# Substitutions in a nanobody against acyl carrier protein

The target is acyl carrier protein from Enterobacteriaceae.

Target sequence: MVNREIVMDYILSCLQDLVENGVEIKPDSDLVNDLGLESIKVIDLLMMLEDRFDISIPINILLDVKTPAQLMETLLPWLENK

Starting nanobody binder, numbered sequentially like the target: EVQLVESGGGLVQAGGFLRLSCELRGSDFLPGRMAWFRQAPGKEREFVAGMGRYTSYAEFVKGRFTISRDNAKSTVYLQMSSLKPEDTAIYFCARQDTPSRKWSESVFDYWGRGTQVTVSS

Computed backbone of the complex, before any changes:
């Protein structure tokens, strides 16, 4: 069973690996404007999530995702239907 | 209390094959990044093959080894074929829970005790 806290904690951990040292990462941080993630790093984030949860995530559902919280909400249905 | 238990090592002639198994114990959540590393006497531990959503192989083993897993048995396998004396090493199973796209030894959190593979010429 995958719950929201597990998913959120993992997303934040992935971002710690991808974001410059010293940048504060919160669930409402803007992935691009606050965290400076470029397209290639967003792809890396996606692949880390696919690895952790063994799912295939269409890249297009991430086009409207701007924050870690939105990412979690977008992913939960995919994880719950597994 | 995650534990990794390797088996399947042994002595084999060059050109032969072996299948290594790694059972994951103490975790209800098998998906994630699993890998095989090896260490020959006097050498550093080196990446052999890894598996998350997708597989990855060290350059030296492409085409000869295949990593796979059976989630129902909580087991990861390394099918080794066309074995060479240079493949002689202790083979370690490892699991990564700390996020990273790398396959370096430093990003893996849990390690098995290893299983000896010896390839005679």
């Amino acid at each position: 069973m995958v719950n929201r806290e597990i998913v959120m904690d993992y997303i934040l951990s992935c971002l710690q690996d991808l974001v410059e040292n010293g940048v504060e990462i919160k669930p409402d941080s803007d992935l691009v404007n606050d965290l400076g993630l470029e397209s290639i790093k967003v792809i890396d984030l996606l692949m880390m999530l696919e690895d952790r949860f063994d799912i295939s995530i269409p890249i297009n559902i991430l086009l409207d995702v701007k924050t870690p919280a939105q990412l979690m909400e977008t992913l939960l249905p995919w994880l719950e239907n597994k | 209390e995650v534990q990794l238990v390797e088996s399947g090592g042994g002595l084999v002639q060059a050109g032969g094959f072996l299948r290594l198994s790694c059972e994951l114990r103490g975790s209800d959540f098998l998906p994630g990044r699993m890998a095989w590393f090896r260490q020959a006497p006097g050498k550093e531990r080196e990446f052999v093959a890894g598996m998350g959503r997708y597989t990855s192989y060290a350059e030296f083993v492409k085409g000869r080894f295949t990593i796979s897993r059976d989630n129902a048995k909580s087991t990861v396998y390394l099918q080794m074929s066309s074995l060479k004396p240079e493949d002689t090493a202790i083979y370690f199973c490892a699991r990564q829970d700390t996020p990273s796209r790398k396959w370096s030894e430093s990003v893996f959190d849990y390690w098995g005790r290893g299983t000896q593979v010896t390839v005679s010429s």

Every structure and binding outcome here is predicted by computation; none is measured.

## Arg53 to His, Tyr54 to Arg

This mutant puts histidine in place of Arg53 and arginine in place of Tyr54, in CDR2 of a starting binder with no reliable docking position. It is predicted to bind more readily and becomes the incumbent, the best design so far.

His53 lies against the target's Glu50, Ile55 and Ser56, hydrogen-bonding to target Asp51, Asp54, Ile55 and Ser56. The binder's Arg54 forms a salt bridge with target Glu50. A compact polar ring and a positive charge plausibly suit this acidic patch, though their contributions cannot be separated.

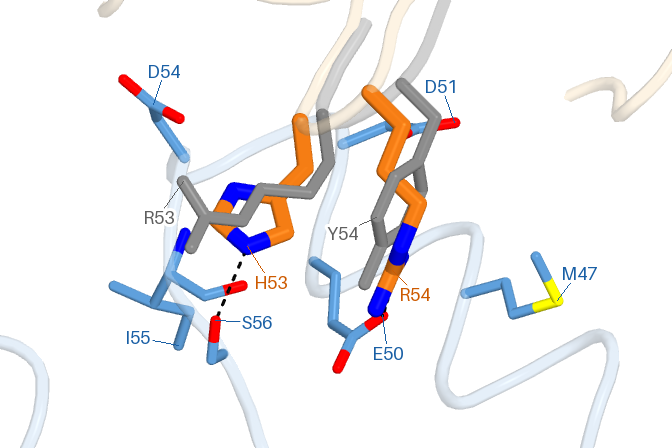
His53 and Arg54 near target Glu50, Asp51, Asp54 and Ser56, with old side chains gray, new ones orange and target residues blue. These views use one predicted model apiece and draw its polar contacts as dashes; the description keeps to bonds found in a majority of the models.

## Gly52 to Arg

Arginine goes in place of the binder's Gly52, which grazes target Asp51 and Asp54. The modelled complex is far weaker, with no dependable pose. The charge looks complementary, but there may be no room for a side chain.

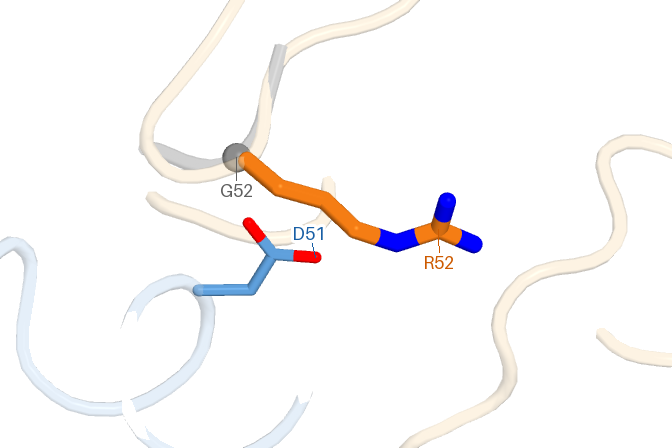
Arg52 overlaid on the incumbent's pose, near target Asp51.

## Gly32 to Arg, Gly52 to Lys, Ser100 to Arg

The binder takes arginine in place of Gly32 and Ser100, and lysine in place of Gly52. All three originals sit at the fringe of contact: Gly32 with target Asp51 and Arg52, Gly52 with Asp51 and Asp54, Ser100 with Asp17 and Met48. Predicted affinity falls sharply and docking becomes uncertain, perhaps because long side chains crowd the interface.

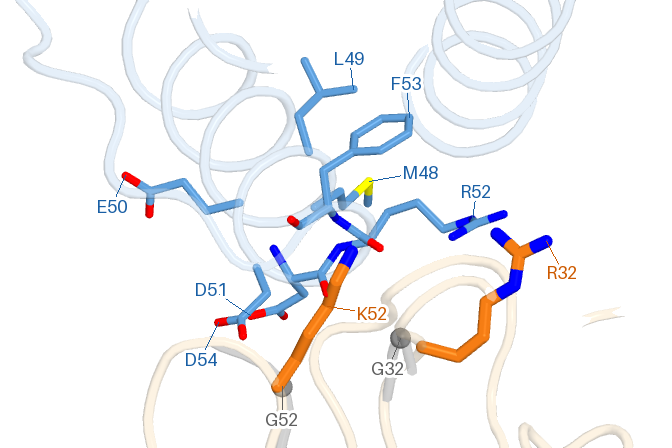
Lys52 and Arg32 overlaid on the incumbent's pose, near target Asp51, Arg52 and Asp54.

## Leu30 to Ile, His53 to Arg

Isoleucine goes in place of Leu30, which brushes target Arg52, and arginine in place of the hydrogen-bonding His53. Of the two designs, the incumbent is by far the better predicted binder. The mutant has no clear pose; losing histidine's bonds is a plausible but unisolated cause.

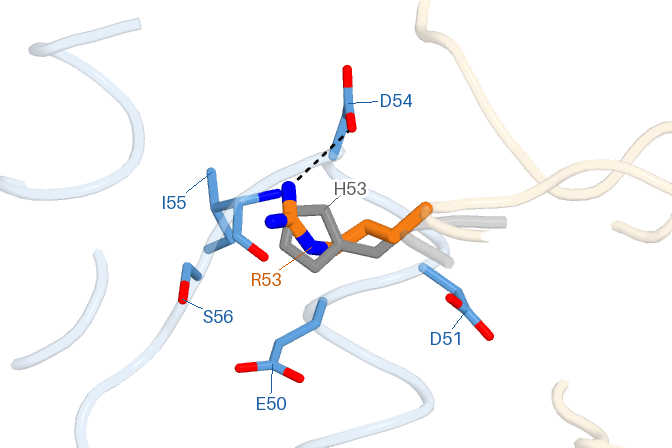
Arginine at binder position 53, near target Glu50, Asp54 and Ser56.

## Arg33 to Asn, Gly52 to Leu

This mutant has asparagine in place of Arg33, which salt-bridges target Asp51, and leucine in place of nearby Gly52. It is expected to underperform the incumbent badly and fails to dock convincingly. Either the lost charge or the added bulk could be responsible.

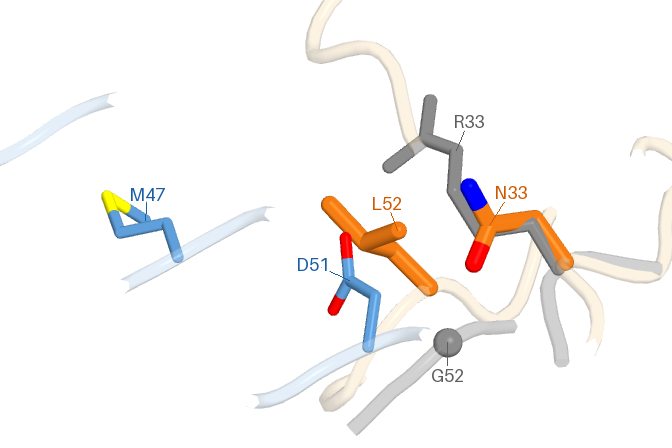
Leu52 and Asn33 overlaid on the incumbent's pose, near target Met47 and Asp51.

## Leu30 to Ile, Thr55 to Glu, Val107 to Thr

The binder takes isoleucine in place of Leu30, glutamate in place of Thr55 and threonine in place of Val107. Only Leu30 touches the target, lightly, at Arg52. The mutant is predicted to bind more readily and becomes the incumbent.

None of the new residues makes steady contact. Elsewhere, the binder's Asp97 gains a salt bridge with target Arg52, while its Arg69 loses one with target Asp54. The benefit may be indirect, through loop positioning, and no single substitution can claim it.

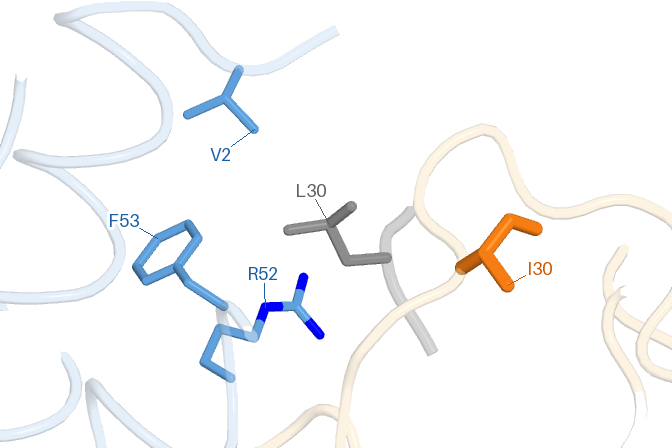
Isoleucine at binder position 30, near target Val2, Arg52 and Phe53.

## His53 to Arg, Thr107 to Asp

Arginine goes in place of His53, which rests on target Glu50 and Asp54 through Ser56, and aspartate in place of the noncontacting Thr107. The computed complex is much weaker and has no settled pose. Suspicion falls on position 53, though the aspartate may contribute.

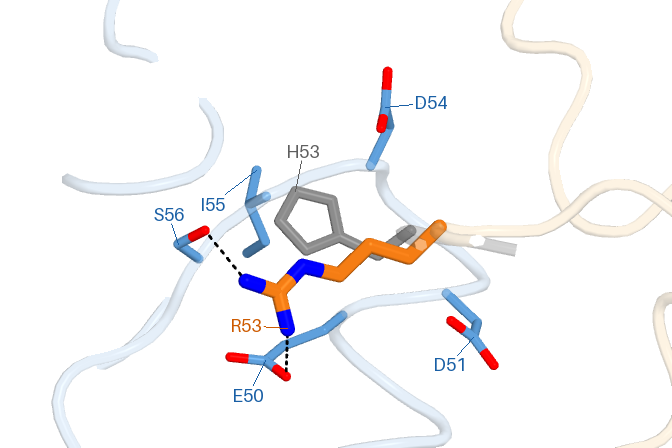
Arginine at binder position 53, beside target Asp51, Asp54 and Ile55.

## Phe108 to Met

Methionine goes in place of Phe108, a CDR3 residue without steady target contact. Predicted affinity decreases. Met108 makes no steady contact either, and the binder's Arg69 even regains its bridge to target Asp54, so contacts do not explain the loss. The ring may support the loop.

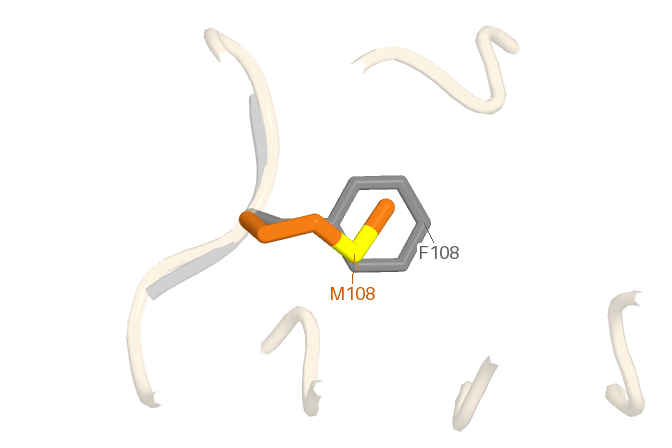
Methionine at binder position 108, with no target residue close enough to draw.

## His53 to Arg, Glu55 to Thr, Thr98 to Ser

This mutant has arginine in place of His53, threonine in place of Glu55 and serine in place of Thr98. Only the histidine engages the target, around Glu50 to Ser56. The prediction strongly favors the incumbent. Docking is again unreliable, as in the other mutants that restore Arg53.

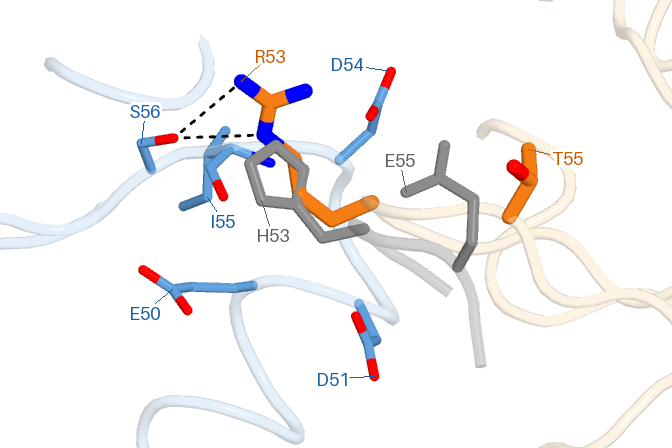
The binder's Arg53 and Thr55, with target Glu50, Asp54 and Ser56.

## His53 to Arg

Arginine in place of His53 is now the only substitution, replacing the ring that hydrogen-bonds to target Asp51, Asp54, Ile55 and Ser56. The mutant is predicted to fall far short of the incumbent. This change alone suffices to lose the pose, suggesting that histidine's shape and bonding geometry matter more here than positive charge.

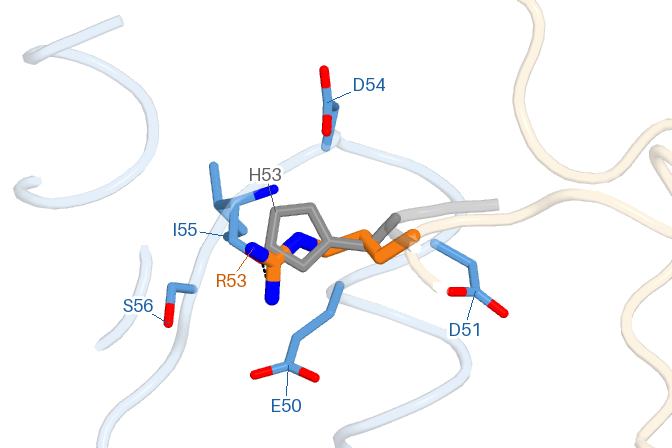
Arginine alone at binder position 53, near target Glu50, Ile55 and Ser56.

## Arg33 to Lys, Asp97 to Glu, Pro99 to Val

The binder takes lysine in place of Arg33, glutamate in place of Asp97 and valine in place of Pro99. The first two originals salt-bridge target Asp51 and Arg52, respectively; the proline rests on target Tyr10, Ser13 and Cys14. The mutant is predicted to bind far less readily, with no credible pose. Charges are preserved, so altered reach or loop shape may be responsible.

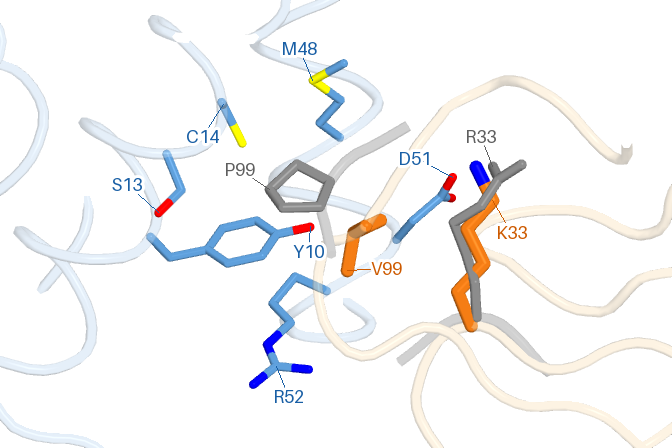
Val99 and Lys33 overlaid on the incumbent's pose, near target Tyr10, Cys14 and Asp51.

## Ser100 to Tyr, Arg101 to Met

Tyrosine goes in place of Ser100, which skims target Asp17 and Met48. Methionine goes in place of Arg101, which salt-bridges target Asp44 and lies against Met47 and Met48. The modelled complex is far weaker and its pose uncertain. Crowding, the lost charge or both could explain this.

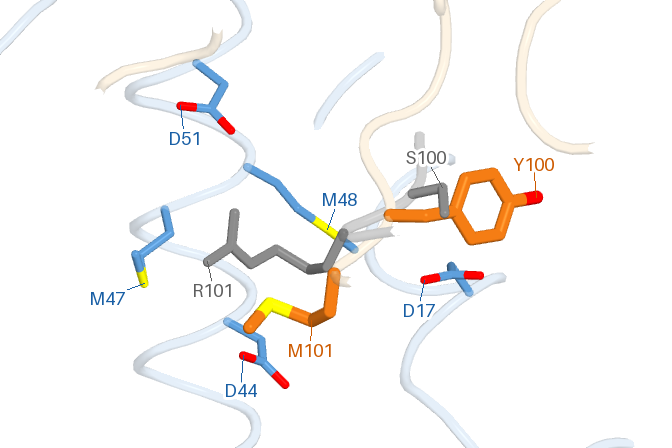
Met101 and Tyr100 overlaid on the incumbent's pose, near target Asp17, Asp44 and Met48.

## Gln96 to Gly

Glycine goes in place of Gln96, which has no steady target contact. Predicted affinity roughly matches that of the incumbent, which is retained. Gly96 adds no contact, and the binder's Arg33 loses its hold on target Asp51, suggesting that this bridge is not indispensable.

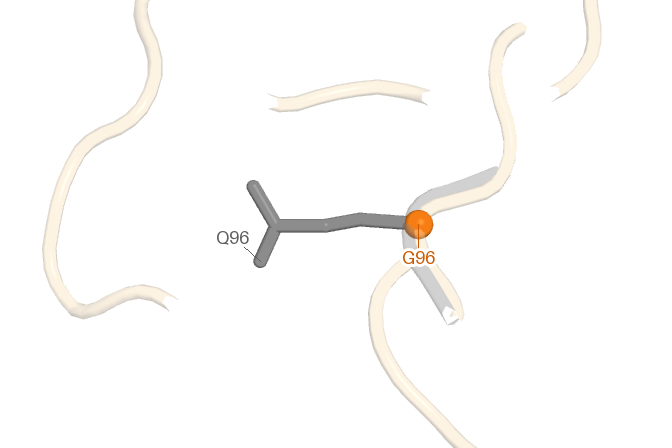
Glycine at binder position 96, with no target residue close enough to draw.

## Phe29 to Tyr

Tyrosine goes in place of Phe29, a CDR1 residue nestled against target Val2, Arg52 and Phe53. Of the two designs, the better predicted binder is the mutant, which becomes the incumbent.

Tyr29 itself makes no steady contact. Instead, the binder's Ile30 settles onto target Ile6 and Phe53, and its Arg69 bridges target Asp54 again. The added hydroxyl may shift the loop, letting isoleucine take over the hydrophobic patch.

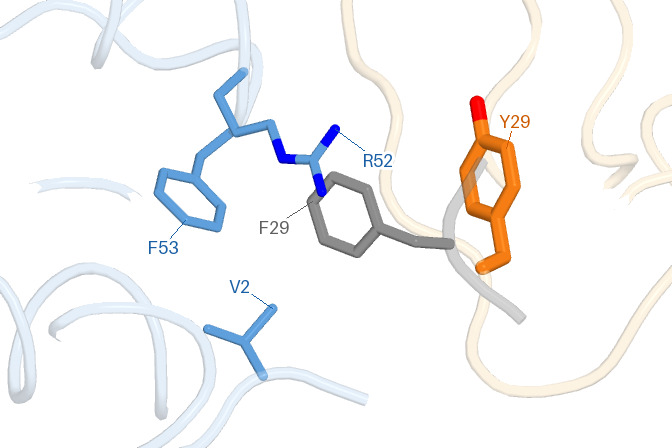
Tyrosine at binder position 29, with target Val2, Arg52 and Phe53.

## Ser56 to Thr, Phe108 to Met

This mutant has threonine in place of the binder's Ser56 and methionine in place of Phe108, neither in steady contact. It is expected to underperform the incumbent by a wide margin. The replacements make no steady contact either, leaving the loss unexplained, although Met108 was already unfavorable alone.

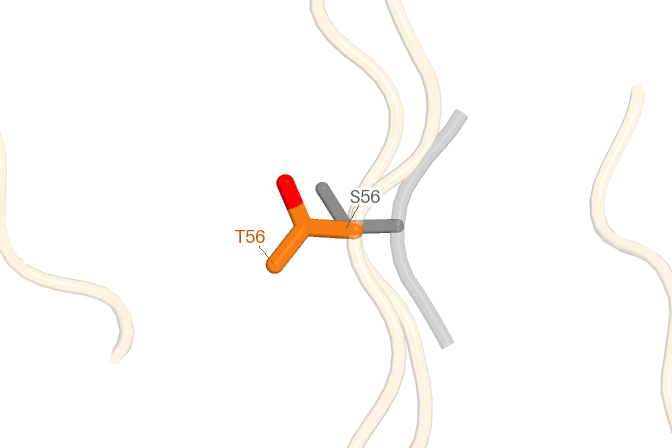
Threonine at binder position 56, with no target residue close enough to draw.

## Asp28 to Thr, Tyr29 to Ser, Pro99 to Thr

The binder takes threonine in place of Asp28 and Pro99, and serine in place of the noncontacting Tyr29. Asp28 grazes target Met1, while Pro99 covers target Tyr10, Ser13 and Cys14. The mutant is predicted to bind much less readily and has no trustworthy pose. Proline's rigidity may be missed, but the CDR1 changes could also matter.

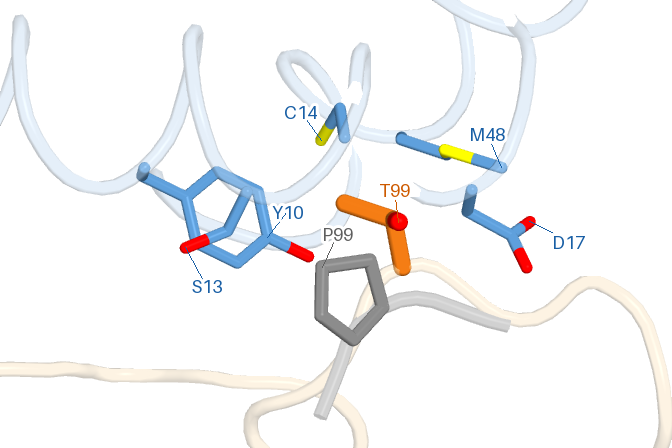
Thr99 overlaid on the incumbent's pose, near target Tyr10, Ser13 and Cys14.

## Gly32 to Trp, Arg95 to Trp

Tryptophan goes in place of both Gly32, which shares a backbone hydrogen bond with target Arg52, and Arg95, whose positive charge sits near that same arginine. The computed complex is far weaker, without a clear pose. Any relief from repulsion is probably outweighed by the bulk of two large rings.

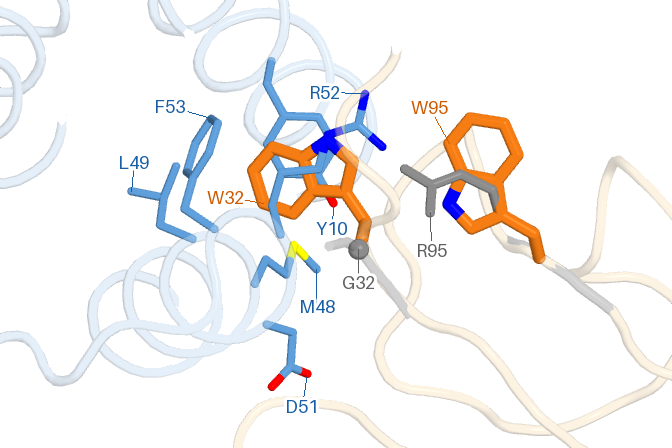
Trp32 and Trp95 overlaid on the incumbent's pose, near target Tyr10, Asp51 and Arg52.

## Arg101 to Met

Methionine alone goes in place of Arg101, the partner of target Asp44, Met47 and Met48. Predicted affinity decreases. Met101 still lies against both methionines, but the Asp44 salt bridge is gone, as is the one between binder Arg69 and target Asp54. Arginine apparently serves twice here, with a nonpolar stem and a charged tip.

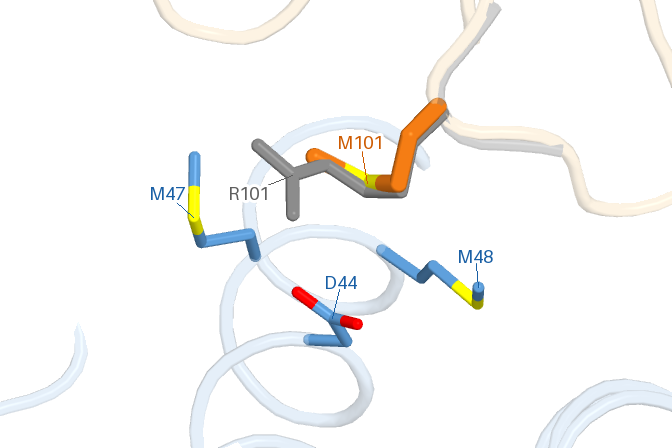
Methionine at binder position 101, near target Asp44, Met47 and Met48.

## What this target wants

The best design is the Tyr29 mutant, which also carries Ile30, His53, Arg54, Glu55 and Thr107. It is predicted to bind far better than the start, with moderate confidence in its interface.

Final sequence: EVQLVESGGGLVQAGGFLRLSCELRGSDYIPGRMAWFRQAPGKEREFVAGMGHRESYAEFVKGRFTISRDNAKSTVYLQMSSLKPEDTAIYFCARQDTPSRKWSESTFDYWGRGTQVTVSS

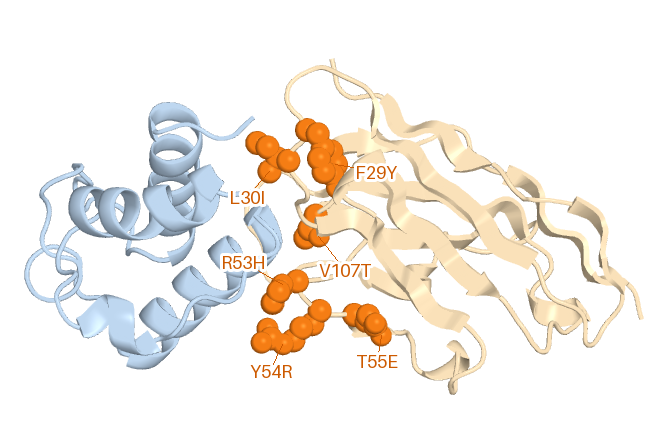
The final complex, with target pale blue, binder pale orange and side chains that differ from the start as orange spheres.

The predictions favor histidine at binder position 53, hydrogen-bonding along the target's Asp51 to Ser56 stretch. Around it, binder arginines meet target acids: Arg54 with Glu50, Arg101 with Asp44, and Arg33 and Arg69, whose bridges come and go, with Asp51 and Asp54. The binder's Asp97 answers target Arg52. Nonpolar contact comes from binder Ile30 and Pro31 on target Phe53, Pro99 on target Tyr10 and Cys14, and Arg101's stem on target Met47 and Met48.

The predictions also favor Tyr29 and Phe108 in the binder, although neither makes steady contact. They disfavor arginine at binder positions 52 and 53 and methionine at 101 and 108. Enlarging Gly32 or Ser100, or replacing Pro99, also looks risky, though these changes appear only in combinations.